# Changing a minibinder against acylphosphatase

The target was acylphosphatase from an unclassified member of candidate division Zixibacteria.

Target sequence, possibly one domain of the protein: MSIVGAVINVRGVVQGVGYRFWCLRRASALPIGGYVANLYDGSVEVAVEGDRGVVESFIKELKVGPSYASVTDVRVNWYDRLKGYKDFRIENKD

Starting binder: MLSKKEIKELFLDYLDEFLEKLGHKLGFNAPFLIKLAKKFRSDDSISDEDFIDFMGFVLDELYDIKDKNKEIKRYYEIFKSFYDEFRN

Predicted starting complex, target first:
């Protein structure tokens, strides 16, 4: 089992369309930790840690999003030094 | 014109009604929505940004089933009307 981490930036029409709660609902059914947050530039930032296969599958879902979202770009930055998230949460950006 | 506070209250009232009458149509998503609705009703600090996103989520949950049941479609249109007004 390979545990990986990624920070994902999701761009498009992705704020105010249910994206963060859509992420939370899907993440709650998976053995992953992390967060989802709206950024001031209109994008959504997602952090996720878990089994590589599960994380890769979750990222594929992020490219789709909920019905009213229009995802135009998904940028993934993998990292090795895990943060150790215990759950998945909606977070406010600083 | 309704205030954002009035829209939040009415949206949650209709959502509670929908979940009571038709929540079983959402399967495993119904408990998740029930919990969120209770949180939004009890927590005065919830931002407009979070509430807009929540409304969008409710619309998404009904999106695939709204054309299969006339009563669900009626609720979807009510929710959509509040969502559109809240965003303007």
């Amino acid at each position: 089992m390979s545990i990986v981490g990624a920070v994902i930036n999701v761009r498009g029409v992705v704020q105010g369309v249910g994206y963060r709660f859509w992420c939370l609902r899907r993440a709650s059914a998976l053995p992953i930790g992390g967060y989802v947050a709206n950024l001031y530039d209109g994008s959504v930032e997602v952090a996720v840690e878990g089994d590589r296969g599960v994380v890769e599958s979750f990222i594929k879902e992020l490219k789709v999003g909920p019905s009213y979202a229009s995802v135009t770009d998904v940028r993934v930055n993998w990292y090795d030094r895990l943060k150790g998230y215990k759950d998945f949460r909606i977070e406010n950006k600083d | 014109m309704l205030s954002k506070k009035e829209i939040k209250e009415l949206f949650l009232d209709y959502l509670d009604e929908f979940l009571e009458k038709l929540g079983h149509k959402l399967g495993f998503n119904a408990p998740f929505l029930i919990k969120l609705a209770k949180k939004f009703r009890s927590d005065d600090s919830i931002s407009d940004e979070d509430f807009i996103d929540f409304m969008g989520f409710v619309l998404d949950e009904l999106y695939d089933i709204k054309d299969k049941n006339k009563e669900i479609k009626r609720y979807y249109e009510i929710f959509k009307s509040f969502y559109d007004e809240f965003r303007n």

All structures and binding outcomes here were predicted by computation, not measured.

## F28E + N29D + R74K

F28E + N29D + R74K was predicted to boost binding over the starting binder. Binder N29, in helix 2, had hydrogen-bonded to target R25; the negatively charged D29 lay against that arginine and formed a salt bridge. Binder position 28 only grazed R25 before and after, and position 74 stayed clear of the target. The new charge pair was the likeliest cause, though it was not tested alone. This mutant became the working design.

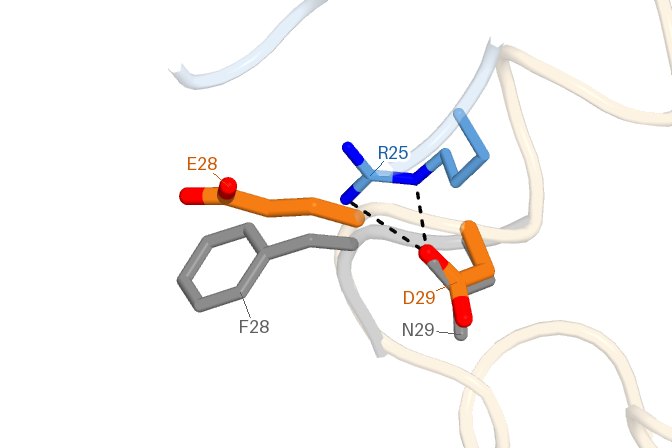
N29D and F28E beside target R25, with old side chains gray, new ones orange and target residues blue. Throughout, dashed lines are the polar contacts of just the one model drawn; a bond that most other predictions lack is treated as absent in the text.

## E49G + F54M + Y76R

A large drop in predicted binding followed E49G + F54M + Y76R. In binder helix 3, glycine gave up E49's hydrogen bonds to target R20 and N38, while M54 still rested on target F21. In helix 4, R76 lost the tyrosine's hydrogen bond to target Y68. Those losses may have contributed, as may glycine's tendency to loosen a helix. The changes were dropped.

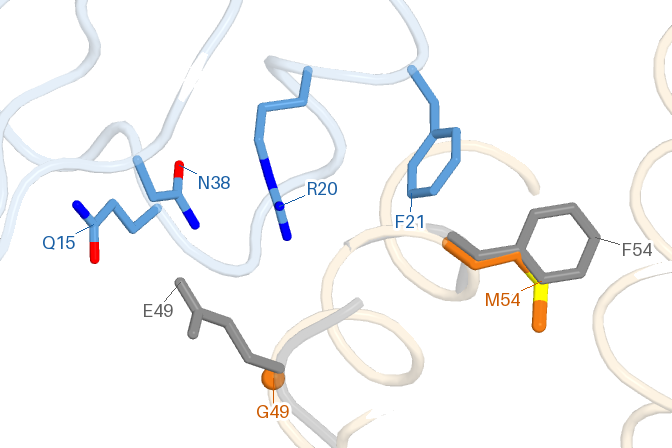
E49G and F54M with target Q15, R20, F21 and N38.

## D50T + G56L + Y83N

D50T + G56L + Y83N was predicted to diminish binding sharply and was discarded. Binder T50 touched target F21 but reduced the salt bridge with target R20 to a hydrogen bond. L56 pressed against target V17, where glycine had left room, and N83 lost the tyrosine's contacts with target G16 and Y68. Binder D53 also lost its bond to the target Y19 backbone, and L59 left Y68, suggesting that the disturbance had spread along helix 3.

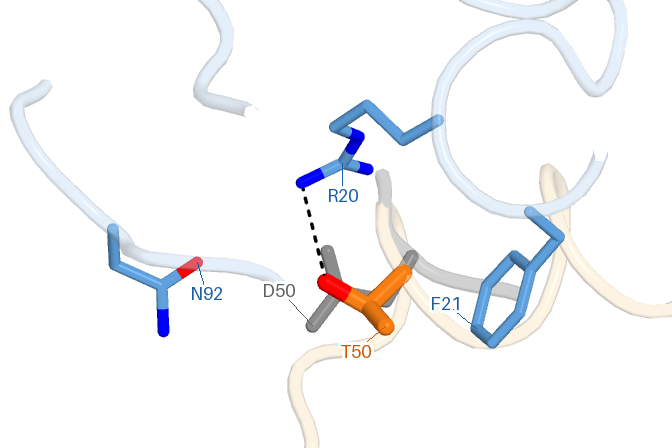
D50T with target R20, F21 and N92.

## D60E + Y63G + Y76F

With D60E + Y63G + Y76F, predicted binding diminished. Binder E60 preserved the hydrogen bonds to target S67, but G63 removed a ring that had covered target S67 and Y68. F76, lacking a hydroxyl, lost its hydrogen bond to Y68 and only brushed it. A weaker hold on this target loop was a plausible explanation, and the working design stayed as it was.

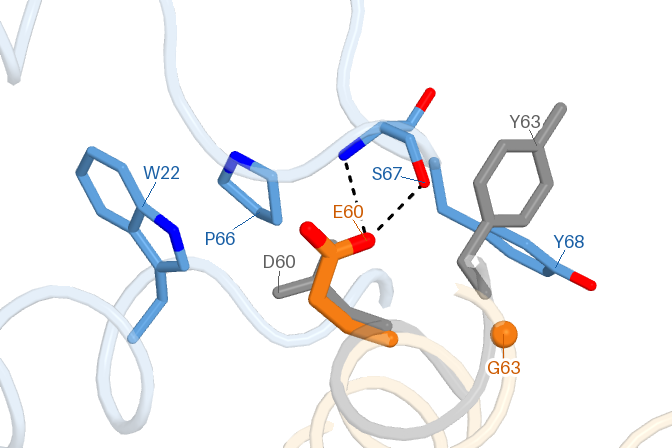
D60E and Y63G with target W22, P66, S67 and Y68.

## I46L + I52Q + Y83W

The mutant I46L + I52Q + Y83W was predicted to boost binding. Binder I52 had simply leaned on target G16; Q52 kept that contact and used its amide to hydrogen-bond to the G16 backbone. W83 gave up the tyrosine's bond to that backbone, but its larger ring reached target V17 as well as Y68. Binder L46, in a loop, stayed off the target, and E49 lost its backbone bond to target R20.

Positions 52 and 83 seemed to have traded jobs to advantage, with glutamine serving the polar backbone and tryptophan covering nonpolar surface. All three changes entered the working design.

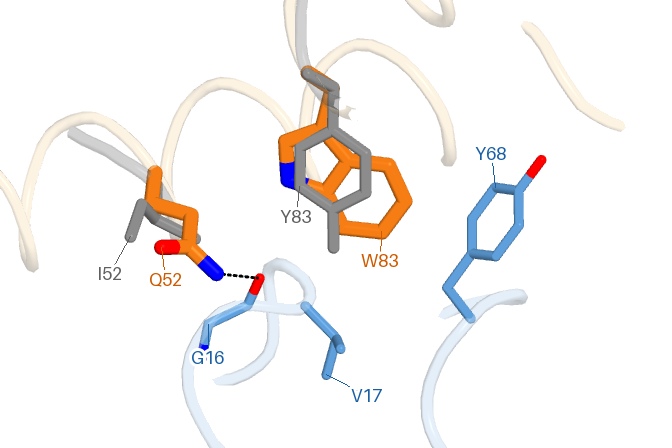
Y83W and I52Q with target G16, V17 and Y68.

## K35S + D44K + D64E

K35S + D44K + D64E left predicted binding essentially unchanged. None of these binder positions held a lasting contact with the target before or after, which probably explained why even a charge reversal mattered little. The changes were not kept.

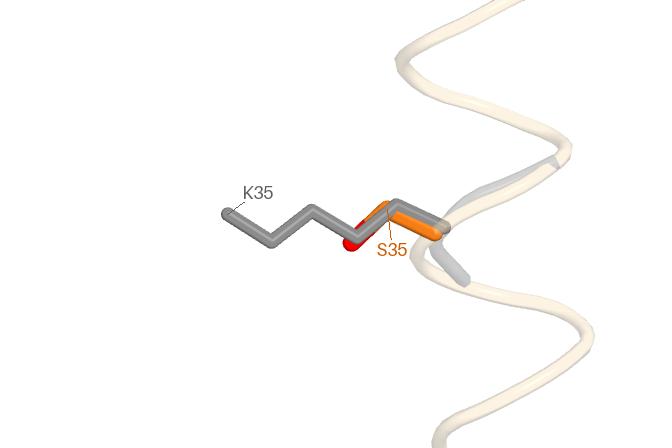
K35S, with no target residue near enough to draw.

## F40N + E49Q + D53N

F40N + E49Q + D53N was predicted to diminish binding, and the binder docked differently. Binder D53 had hydrogen-bonded to the target backbone from V17 through R20 and formed a salt bridge with R20. Backbone NH groups at the start of a helix, next to an arginine, make a natural site for a carboxylate. Neutral N53 lay instead by target P66, S67 and Y68. Binder N40 left target F21, and Q49 left target N38. The missing charge at 53 was a strong suspect, and the mutant was set aside.

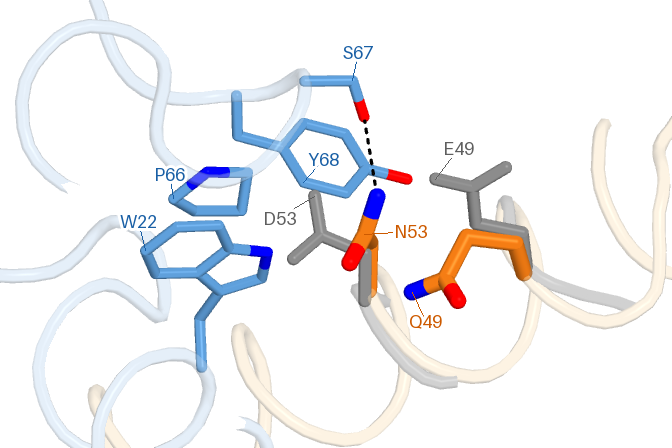
D53N and E49Q with target W22, P66, S67 and Y68, the old binder overlaid on the new pose.

## F32Y + E49Q + D53L

Predicted binding fell steeply with F32Y + E49Q + D53L. The binder again shifted: L53 settled against target Y68, Y32 lost the phenylalanine's hold on target L24 and R25, and Q49 was out of contact. Leucine resembles aspartate in shape but its side chain cannot accept hydrogen bonds, so it was probably a poor partner for the target backbone. Nothing was carried forward.

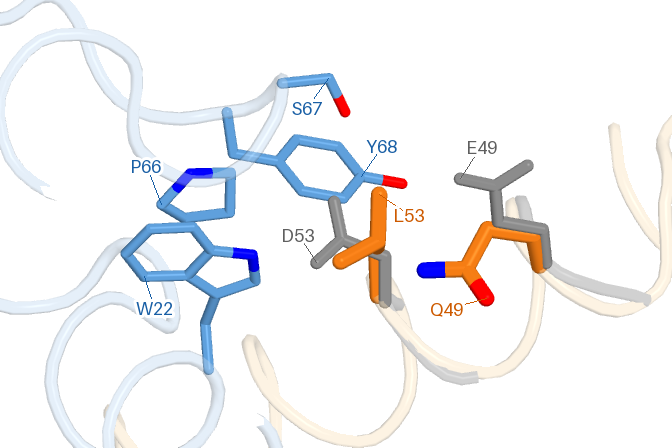
D53L and E49Q with target W22, P66, S67 and Y68, the old binder overlaid on the new pose.

## D29A + D50H + Y76K

D29A + D50H + Y76K was predicted to diminish binding greatly and was rejected. The binder lost D29's salt bridge to target R25, D50's to target R20, and Y76's hydrogen bond to target Y68. It adopted another orientation, with H50 against Y68. D53 alone was apparently unable to hold the original arrangement when these surrounding contacts went together.

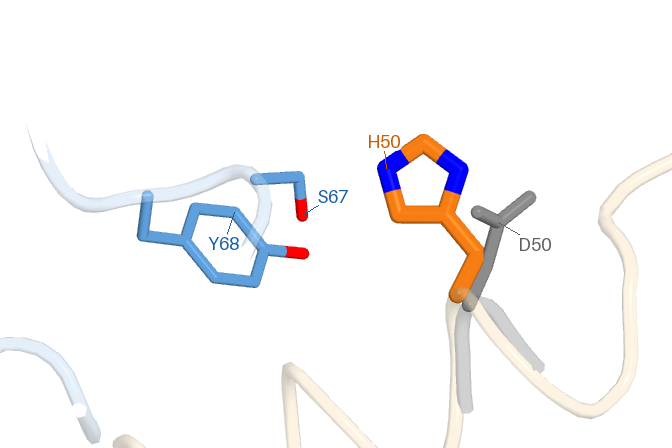
D50H with target S67 and Y68, the old binder overlaid on the new pose.

## E49S + D50L + D60E

E49S + D50L + D60E made little difference to predicted binding. Binder L50 exchanged the salt bridge to target R20 for nonpolar contact with target F21 and I90, while S49 hydrogen-bonded to R20 instead of target N38. The longer E60 kept its bonds to target S67 and reached target W22. Gains may have offset losses; either way, D50's salt bridge was dispensable in this setting. The working design was retained.

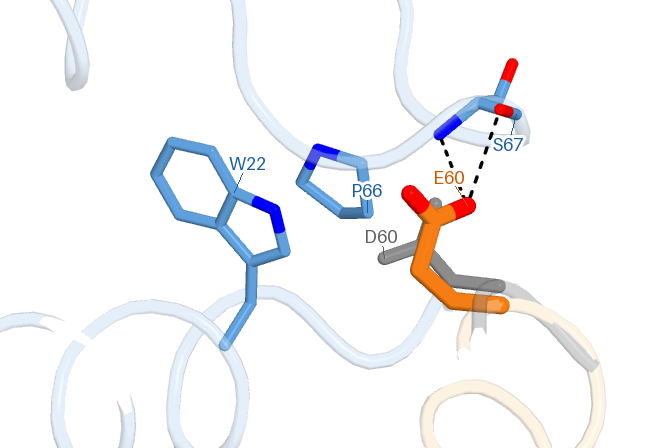
D60E with target W22, P66 and S67.

## Q52V + D53F + G56E

For Q52V + D53F + G56E, the prediction was diminished binding in a rearranged complex. Binder V52 moved from target G16 to R25, F53 lay against target W22 and P66 through Y68, and E56 formed a salt bridge with R25. These new contacts apparently did not repay the backbone hydrogen bonds that Q52 and D53 had supplied. The mutant was dropped.

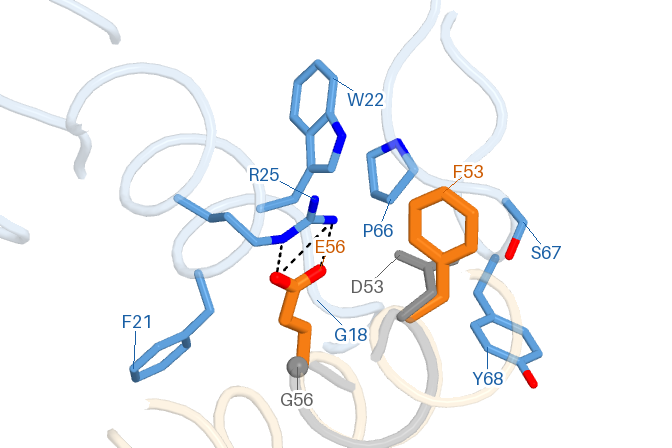
D53F and G56E with target G18, F21, W22, R25 and P66 through Y68, the old binder overlaid on the new pose.

## F32L + F40W + E49D

F32L + F40W + E49D was predicted to diminish binding severely and was not kept. The smaller binder L32 still met target R25 but no longer L24, the bulkier W40 remained on target F21, and the shorter D49 lost the hydrogen bond to target N38. A poorer nonpolar fit along helix 2 was possible, but these modest differences did not explain so large a fall.

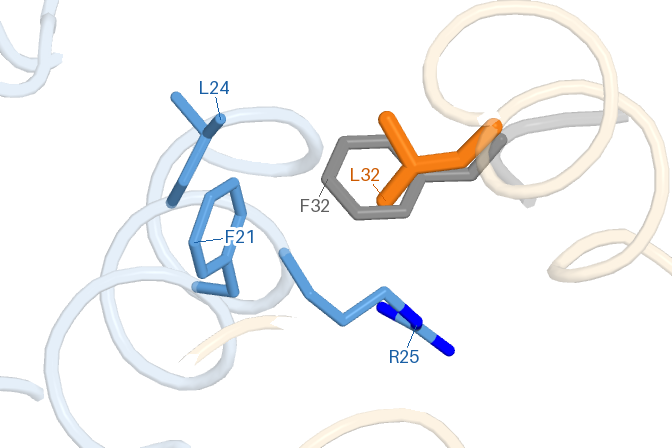
F32L with target F21, L24 and R25.

## L36F + F54W + F57Y

Predicted binding held about level with L36F + F54W + F57Y. All three binder positions stayed on target F21, with F36 also reaching target L24 and Y57 retaining target W22 and R25. This patch seemed to have room for larger rings without rewarding them, so the working design stood.

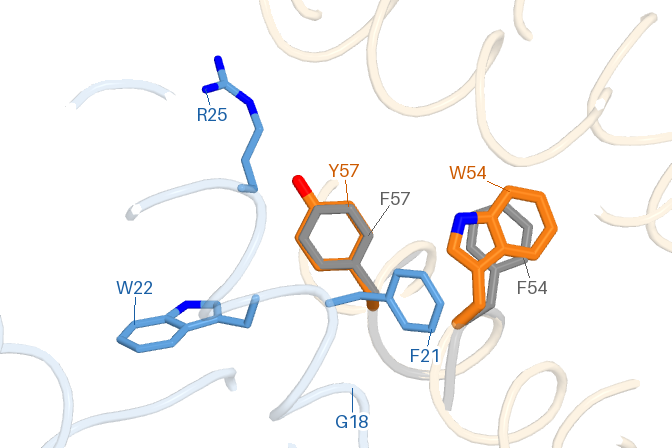
F57Y and F54W with target G18, F21, W22 and R25.

## E28Y + D53H + F57Y

E28Y + D53H + F57Y was predicted to diminish binding and was discarded. The binder sat differently, with H53 hydrogen-bonding to target S67, Y57 moving to target V17 and Y68, and Y28 out of contact. Since F57Y had been tolerated in the previous mutant and E28 had only skimmed target R25, suspicion fell mainly on losing the carboxylate at 53.

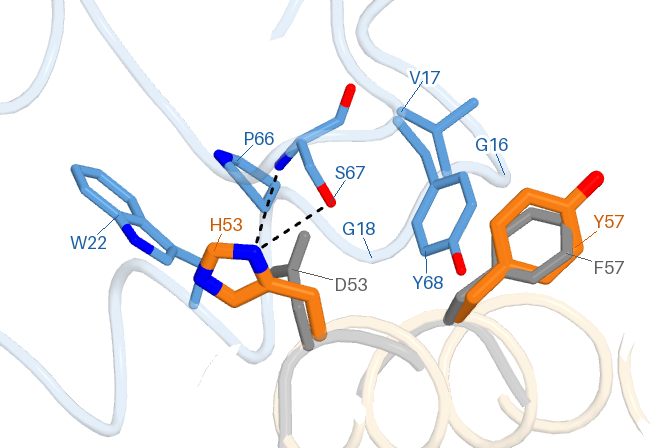
D53H and F57Y with target G16 through G18, W22 and P66 through Y68, the old binder overlaid on the new pose.

## D29N + F57W + D60E

D29N + F57W + D60E brought a marked loss of predicted binding. Binder N29 reverted from a salt bridge to a hydrogen bond with target R25. W57 kept the phenylalanine's partners and extended to target G18, while E60 remained bonded to target S67 and binder Y63 slipped off it. D60E had been tolerated earlier, so the lost charge, crowding by tryptophan, or both seemed likelier causes. The changes were abandoned.

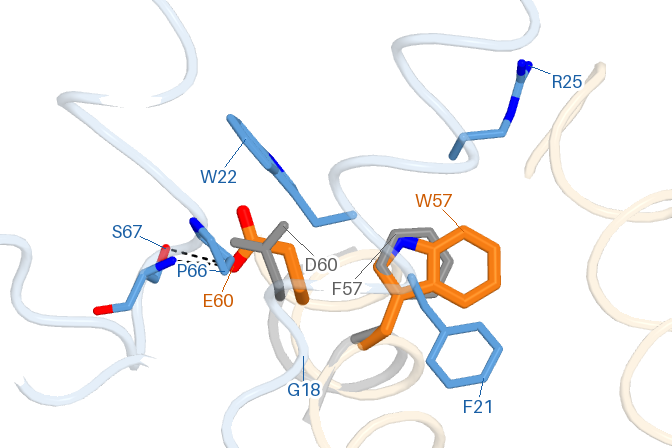
F57W and D60E with target G18, F21, W22, R25, P66 and S67.

## E49D + E61T + F82L

E49D + E61T + F82L was predicted to leave binding much the same and was not adopted. Binder D49 again lost the bond to target N38, and positions 61 and 82 stayed off the target. That bond therefore looked expendable, which pointed to F32L, F40W or both in the earlier fall with F32L + F40W + E49D.

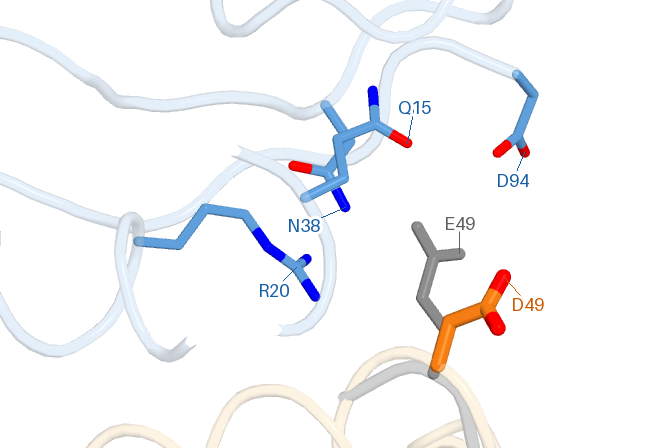
E49D with target Q15, R20, N38 and D94.

## F32W + E49L + E61N

No clear shift in predicted binding came from F32W + E49L + E61N. Binder W32 kept target L24 and R25 and added S28, consistent with a site that accommodated a large ring. L49 made only glancing contacts around target R20 and N38, and N61 made none that lasted. The working design again stayed in place.

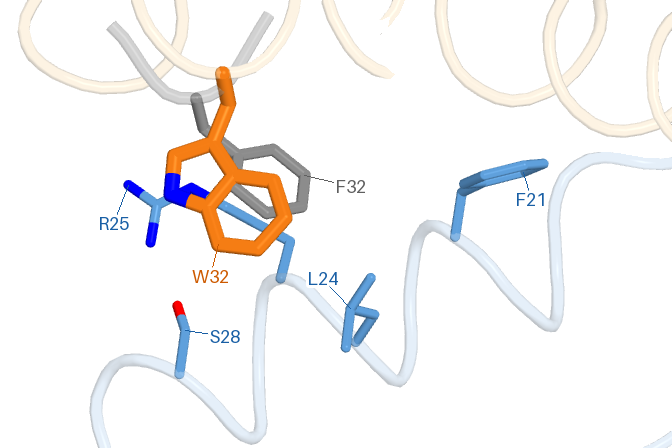
F32W with target F21, L24, R25 and S28.

## The final design

The best design combined F28E + N29D + R74K with I46L + I52Q + Y83W. It was predicted to bind far better than the starting binder, with a confidently modelled interface.

Final binder: MLSKKEIKELFLDYLDEFLEKLGHKLGEDAPFLIKLAKKFRSDDSLSDEDFQDFMGFVLDELYDIKDKNKEIKKYYEIFKSFWDEFRN

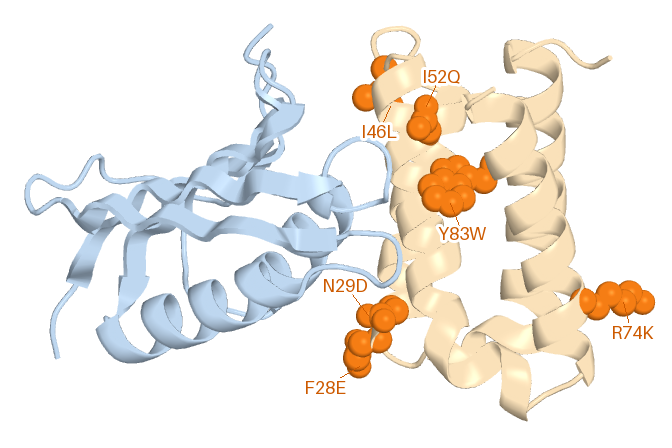
The final complex, with the target pale blue, the binder pale orange and side chains that differed from the start as orange spheres.

## What this target wants from a binder

The predictions favored aspartate at binder position 53, facing the target's V17 to R20 backbone and R20 side chain. Every mutant that replaced it docked differently and diminished predicted binding, although each carried other changes too. The preferred design also had glutamine at 52 for the target G16 backbone and aspartate at 29 for target R25.

Around target F21, W22, L24 and R25, the predictions favored nonpolar side chains at binder positions 32, 36, 40, 54 and 57. Larger rings were tolerated at 32, 36 and 54, but tryptophan at 40 or 57 appeared only in much poorer mutants. Target Y68 was best served by binder L59, Y63, Y76, K80 and W83, with aspartate or glutamate at 60 bonding to target S67.

Binder position 49 accepted varied side chains, and 50 accepted leucine alongside S49 and E60. The predictions argued against removing the charge at 29 or 53, filling in G56, shrinking F32, or giving up the rings at 63 and 83 and the tyrosine at 76, with the caution that none of these changes was tested alone.